Mutational analysis of a nanobody designed against a ComF family protein

The starting design was a nanobody modelled against a ComF family protein from Eubacteriales, with its three CDRs and some framework residues resting on a site formed mainly by loops.

Target: MFLEVVREWLCPNKCIVCRSFIKENSEVGLCLHCEEALLERNLCPRCGKPYSVDSSVCSYCNEVPRGVTRILALFPYVDFYKESVLRWKYTGIRKYAKGYSVLMANLIQREHLDIDCLIPVPIARHRYFERGFNQAFDLAHEVSNDTSIPVLELLERAYDTKPQSACKKEERAKNIHKAIRVKEDTKQDLQIEGNVPINIALIDDIYTTGSTVAECIRALKQETSIQIQDIYVLTVCLAI

Starting nanobody: EVQLVESGGGLVQAGGSLRLSCVASGIDLGRNKMAWYRQPPGNERDWVATISQYSTGDADSVKGRFTVSRDNAKNTLYLQMNSLEPEDTATYYCWDKRNNIWGQGTLVTVSS

Structure prediction before any mutation:
């Protein structure tokens, strides 16, 4: 682990995905091959999962949480794409977030996504102490730098503000169900004229079953002072 | 030069219907988030309805009565207003969020 972090810092010209050597300094940190693979994939425009162009209907969209407009991921969560995200999680090297953010900014532009703010998915407190950073926030911050879309840390994990040892078993089950909530002191930072609904993008590193996204949406919909029209989910990887 | 021009306003009896149009020139409305606002006499401008590439939304005061739509071939945004009430009397404006551009407005008067 420590030796891998040091090695990664000492080899700055490797592709963040496949680790091939990049002869020139690259803003993206990707070799051309990995960048082209992203651009050529046939993905469902709603759920982001692969589908045959011969099929008129994506069979995976029934699994998308209610309230999600689109799920867009840079990569599938397999092979060297999965290894790339794991290296980022363990090393915290800024090159990864910068490279992913450029691809994500290009995706936002290519798909003409109208986004009013970027909302990072909150990280559990113990994972923050283990890693020393929040991947979703770092990614959202770099995407904000690339797009000028503001970041708002609107969400928090509920049990990070209430000790688990103070909860009964039944309350723990309920607290797990309400694991994510809107921060009271940050919801006023939404500077929206009138009652115009906003479009948001939830930013996270990996999309798996969608349960975390469903929790985020539930928390946002319970907040009646925030009107939301479109909800995008932007991740580095998507599990199939 | 980018312009939004509303039309279709006028005098209508309560319970009647009206369709407003907003024609864009100098830009392609395409996938832009667009909205209708209204300004009742002597009041501030209030949000009425929005349309994005994927969905529509409407204010509680007009829910079920007004429908926003667009025709990309005509580069036009529409507001279909049904079951009109005297409280709907206002100048109606269209707004293009991407460019932050407003039309000049069209007056709708609903008589009792």
């Amino acid at each position: 682990m420590f030796l891998e972090v040091v090695r990664e810092w000492l080899c700055p010209n490797k592709c963040i995905v496949c680790r091939s050597f990049i002869k020139e300094n690259s803003e993206v940190g990707l070799c051309l091959h990995c960048e082209e693979a992203l651009l050529e994939r046939n993905l469902c425009p709603r759920c982001g999962k692969p589908y045959s162009v011969d099929s008129s209907v994506c069979s995976y969209c029934n699994e998308v949480p209610r309230g999600v407009t689109r799920i867009l991921a840079l990569f599938p969560y397999v092979d060297f794409y999965k290894e790339s995200v794991l290296r980022w999680k363990y090393t915290g090297i800024r090159k990864y977030a910068k490279g992913y953010s450029v691809l994500m900014a290009n995706l936002i532009q290519r798909e003409h996504l109208d986004i009013d703010c970027l909302i990072p998915v909150p990280i559990a407190r113990h994972r923050y102490f283990e890693r020393g950073f929040n991947q979703a926030f770092d990614l959202a911050h770099e995407v904000s730098n690339d797009t000028s879309i503001p970041v708002l840390e609107l969400l928090e994990r509920a049990y990070d503000t209430k000790p688990q040892s103070a909860c009964k078993k039944e309350e723990r089950a309920k607290n797990i169900h309400k694991a994510i909530r809107v921060k009271e002191d940050t919801k006023q930072d939404l500077q929206i004229e009138g009652n115009v609904p906003i479009n948001i993008a939830l930013i996270d590193d990996i999309y798996t079953t969608g349960s975390t996204v469903a929790e985020c949406i539930r928390a946002l919909k319970q907040e009646t002072s925030i009107q939301i029209q479109d909800i995008y989910v932007l991740t580095v990887c998507l599990a199939i | 030069e980018v312009q939004l021009v509303e039309s279709g306003g006028g005098l209508v009896q309560a319970g009647g219907s009206l369709r407003l149009s907003c024609v864009a020139s100098g830009i392609d409305l395409g996938r832009n988030k667009m909205a209708w606002y209204r300004q009742p006499p002597g009041n501030e401008r209030d949000w009425v309805a929005t349309i994005s590439q994927y969905s529509t939304g409407d204010a509680d005061s007009v829910k079920g009565r007004f429908t926003v739509s667009r025709d990309n071939a005509k580069n036009t945004l529409y507001l279909q207003m049904n079951s009109l009430e005297p409280e709907d009397t206002a100048t109606y404006y269209c707004w293009d969020k991407r460019n932050n551009i407003w039309g000049q407005g069209t007056l709708v008067t609903v008589s009792s």

Numbering runs sequentially along each chain, following no antibody scheme. In CDR2, Thr50, Ser52 and Ser55 hydrogen-bonded to the target's Gln229–Asp230 segment, while Tyr54 lay against target Thr69, Arg70 and Tyr232. In CDR1, Arg31 rested on target His112, and Lys33 bonded to the backbone of target Pro197. Lys97 of CDR3 formed salt bridges with target Asp114 and Asp116, and framework Tyr37 and Trp47 covered the target loop around Val196.

All structures and binding outcomes here were computed, and none was tested experimentally. Each variant was made from the best design so far, called the incumbent, and replaced it only if predicted to bind better.

1. Relative to the incumbent, Ile51Leu was predicted to bind worse. Ile51 of CDR2 only grazed target Gln229, yet the leucine variant could not be placed reliably on the target. So slight a contact did not explain the loss.

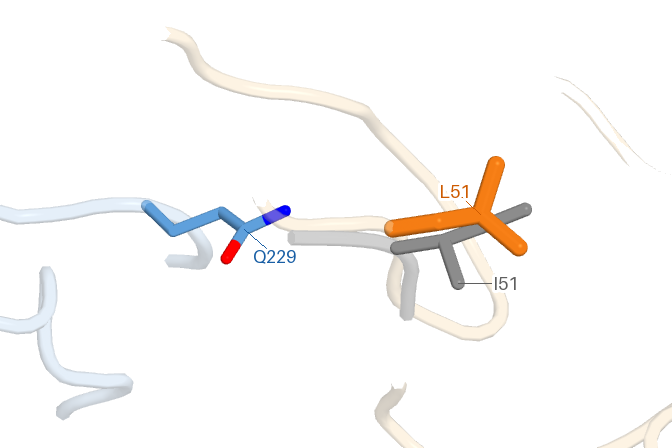
Ile51Leu beside target Gln229, with the old side chain in gray, the new in orange and the target in blue. The close-ups each come from a single predicted structure, whose polar contacts are dashed; the text goes by what most predictions agree on, which may be fewer bonds.

2. Following Ser55Thr, predicted binding was about the same. Threonine retained the hydroxyl group and the hydrogen bonds from CDR2 to target Gln229 and Asp230. Its extra methyl brought no evident benefit, so serine stayed.

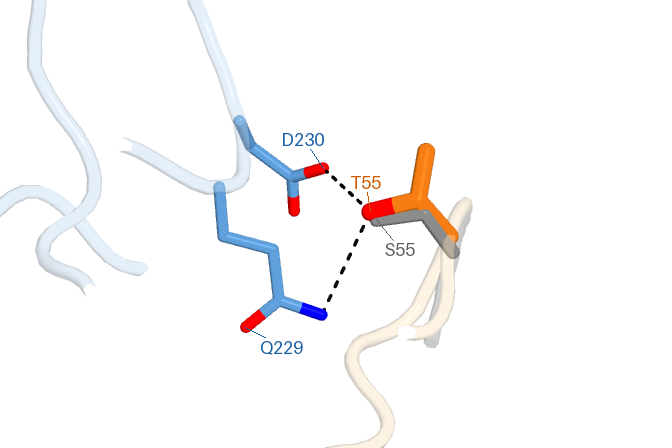
Ser55Thr with target Gln229 and Asp230.

3. Were Ile51Gly adopted, the target was expected to be held more weakly. The model found no dependable binding arrangement. Since both leucine and glycine fared worse at this marginal contact, isoleucine's β-branched shape may have supported the conformation of CDR2.

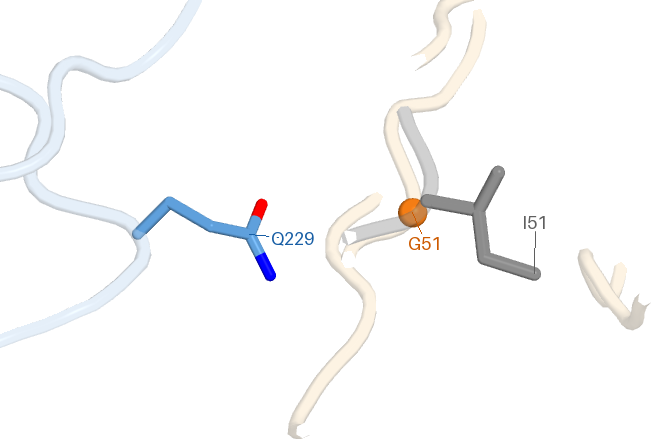
Ile51Gly with target Gln229.

4. Compared with the incumbent, Tyr54Gln was predicted to bind worse. The tyrosine had lain against target Thr69, Arg70 and Tyr232 and hydrogen-bonded to Arg70. With glutamine the nanobody's placement became uncertain, suggesting that a flexible, neutral amide could not replace those interactions.

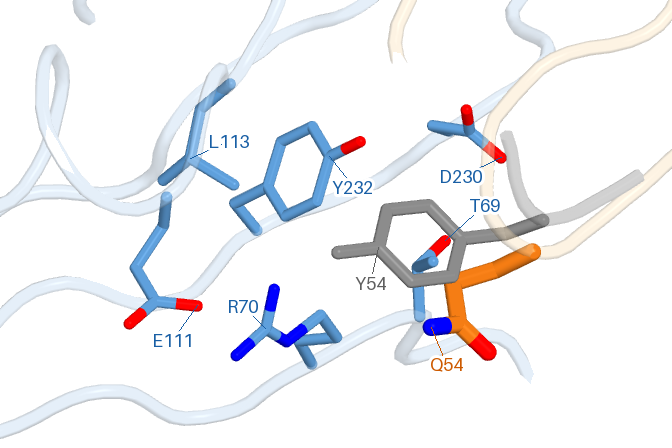
Tyr54Gln with target Thr69, Arg70 and Tyr232.

5. Following Tyr54Asp, predicted binding improved, and the variant became the incumbent. Aspartate kept contact with target Thr69 and Tyr232 and hydrogen-bonded to Tyr232 instead of Arg70. Binder Gln53 also gained hydrogen bonds to the backbone of target Glu111 and His112. These gains apparently outweighed the like charge of nearby target Asp230.

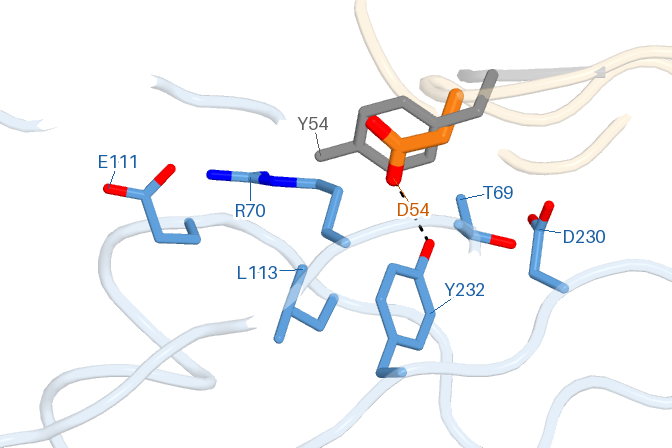
Tyr54Asp with target Thr69, Arg70, Glu111, Asp230 and Tyr232.

6. Were Asp54Val and Ser55Asp adopted together, the target was expected to be held far more weakly. No convincing complex emerged. Valine could not keep the hydrogen bond to target Tyr232, and the new aspartate may have repelled target Asp230, but the two effects could not be separated.

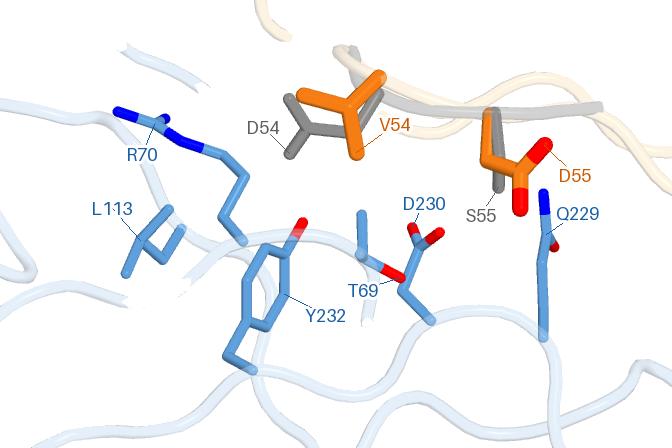
Asp54Val and Ser55Asp, overlaid on the earlier pose, with target Gln229, Asp230 and Tyr232.

7. Relative to the incumbent, Ser52Thr was predicted to bind far worse. Ser52 had hydrogen-bonded to target Asp230, whereas the variant had no well-defined placement. Threonine also carries a hydroxyl, so its added methyl may have fitted poorly in this version of CDR2.

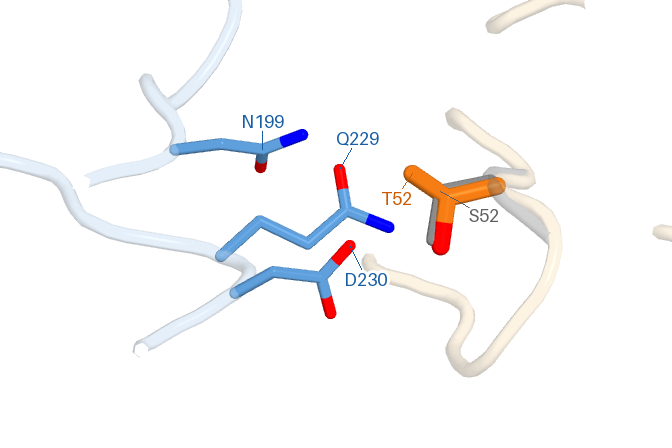
Ser52Thr, overlaid on the earlier pose, with target Asn199, Gln229 and Asp230.

8. Following Arg31Tyr and Arg98Lys, modelled binding was stronger, and both were carried forward. Tyr31 rested on target His112 as arginine had, though without the hydrogen bond arginine made in the incumbent. Neither residue at CDR3 position 98 touched the target consistently. An aromatic ring may suit the histidine, but neither mutation was tested alone.

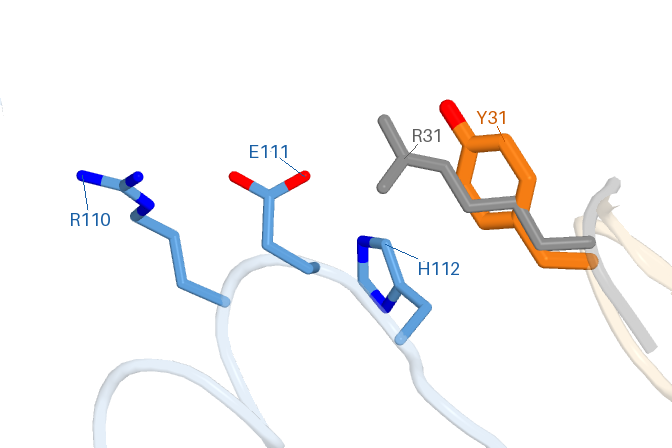
Arg31Tyr with target Arg110, Glu111 and His112.

9. Were Ser52Thr and Asp54Tyr adopted, the target was expected to be held about as tightly, so the incumbent stood. Thr52 kept the bond to target Asp230 and fitted against it and Gln229. Tyr54 bonded to target Arg70 in place of Tyr232, while binder Gln53 lost its bond to target Glu111. Threonine's earlier cost thus seemed to depend on context, perhaps on residue 54, although binder positions 31 and 98 had also changed.

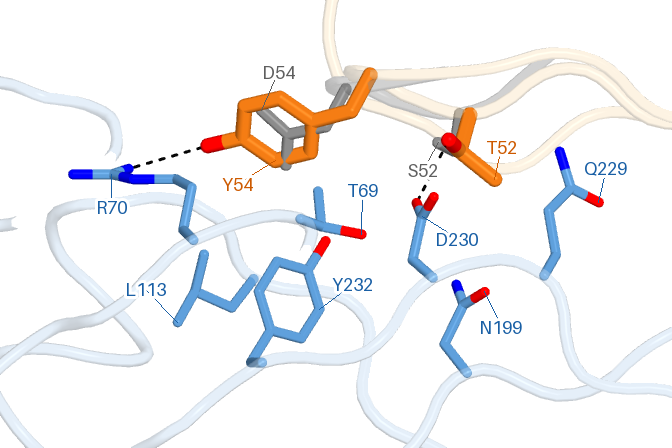
Ser52Thr and Asp54Tyr with target Arg70, Gln229, Asp230 and Tyr232.

10. Relative to the incumbent, Lys33Arg was predicted to bind better and was kept. Lysine had touched target Asp114 and bonded to the Pro197 backbone. Arginine preserved both interactions, adding salt bridges to target Asp114 and Asp116, a bond to the Asp114 backbone and contact with Asn199. Its broad guanidinium group probably suited this cluster of acceptors, although binder Lys97 ceased to lean on target Asp114.

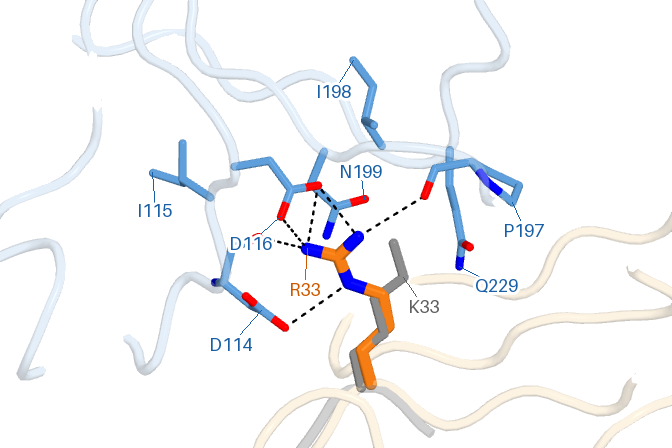
Lys33Arg with target Asp114, Asp116, Pro197 and Asn199.

11. Following Arg33Gly, predicted binding weakened. Glycine merely brushed target Asp114, and arginine's salt bridges and hydrogen bonds vanished. Binder Lys97 settled against that aspartate again, but evidently could not compensate.

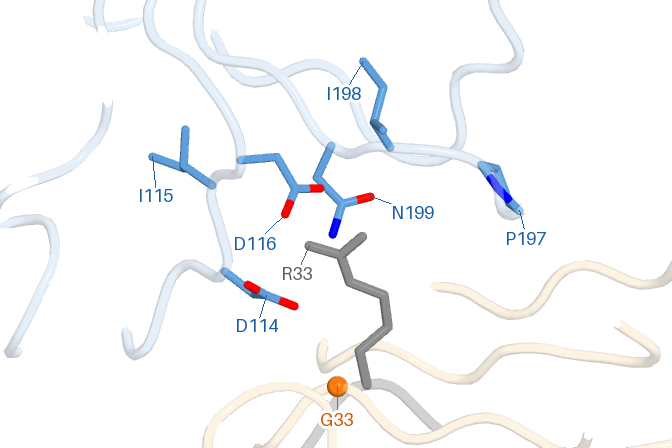
Arg33Gly with target Asp114, Asp116 and Pro197.

12. Were Asp54Leu adopted, the target was expected to be held far more weakly. Asp54 had contacted target Thr69, Arg70 and Tyr232, whereas the variant could not be positioned with confidence. Leucine is branched like aspartate but nonpolar, so losing the hydrogen bond to target Tyr232 and the charge near Arg70 may have mattered.

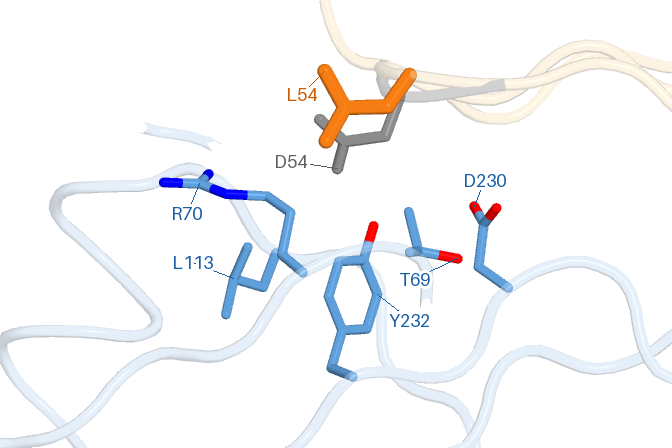
Asp54Leu with target Thr69, Arg70 and Tyr232.

13. Compared with the incumbent, Arg33Asp was predicted to bind far worse. No reliable arrangement was found. A carboxylate would face target Asp114 and Asp116, arginine's former partners, and repulsion plausibly explained why this cost more than removing the side chain.

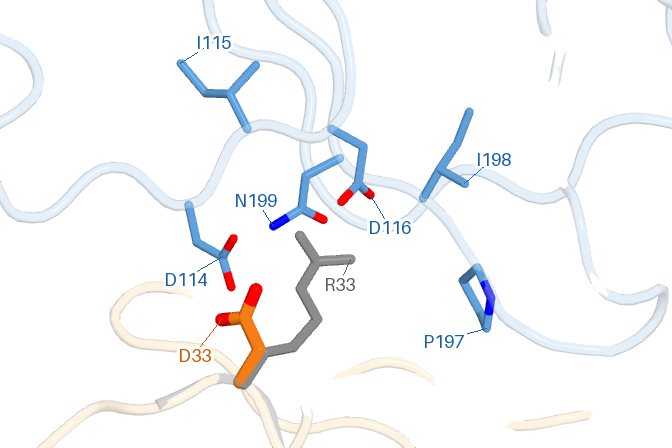
Arg33Asp, overlaid on the earlier pose, with target Asp114 and Asp116.

14. Following Gly57Met, predicted binding improved, giving a new incumbent. Gly57 of CDR2 had scarcely reached target Gln229, whereas methionine lay against both Gln229 and Pro197. Its flexible, nonpolar chain probably covered surface that glycine had left open.

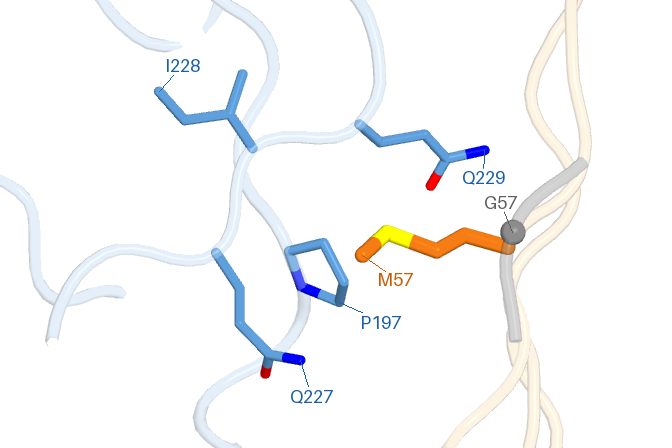
Gly57Met with target Pro197 and Gln229.

15. Were Ile51Arg and Asp54Ser adopted, the target was expected to be held more weakly. Arg51 found no lasting partner, and Ser54 lost the bond to target Tyr232, only skimming it, Thr69 and Asp230. A new backbone hydrogen bond from binder Thr50 to target Gln229 was apparently insufficient. Either mutation could have caused the decline.

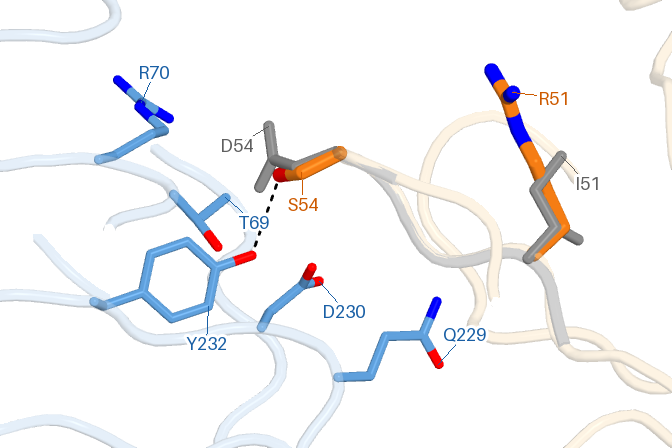
Ile51Arg and Asp54Ser with target Thr69, Gln229, Asp230 and Tyr232.

The best design was variant 14, carrying Arg31Tyr, Lys33Arg, Tyr54Asp, Gly57Met and Arg98Lys. It was predicted to bind far better than the starting nanobody, through a confidently modelled interface.

Final nanobody: EVQLVESGGGLVQAGGSLRLSCVASGIDLGYNRMAWYRQPPGNERDWVATISQDSTMDADSVKGRFTVSRDNAKNTLYLQMNSLEPEDTATYYCWDKKNNIWGQGTLVTVSS

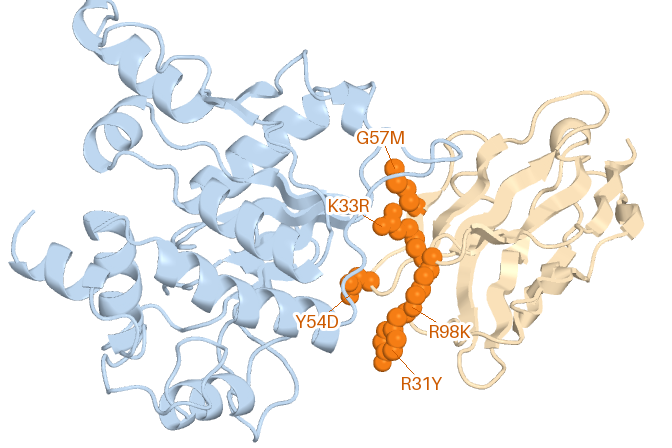
The final complex, with the target in pale blue, the nanobody in pale orange and side chains differing from the start as orange spheres.

For this target, the predictions favored a binder with arginine at position 33, facing target Asp114 and Asp116, and methionine at 57, covering target Pro197 and Gln229. Small hydroxyl side chains at binder positions 52 and 55 suited the target's Gln229–Asp230 segment, with serine the safer choice at 52. Aspartate was preferred at binder position 54, bonding to target Tyr232 while neighboring Gln53 reached the target backbone, and tyrosine was a workable alternative. Binder Tyr31, against target His112, was favored together with Lys98, though their separate contributions remained unknown.

The predictions argued against replacing the binder's Ile51, removing or reversing its charge at 33, and placing glutamine or leucine at 54. Valine or serine at 54 and aspartate at 55 were also suspect, but were seen only in double mutants.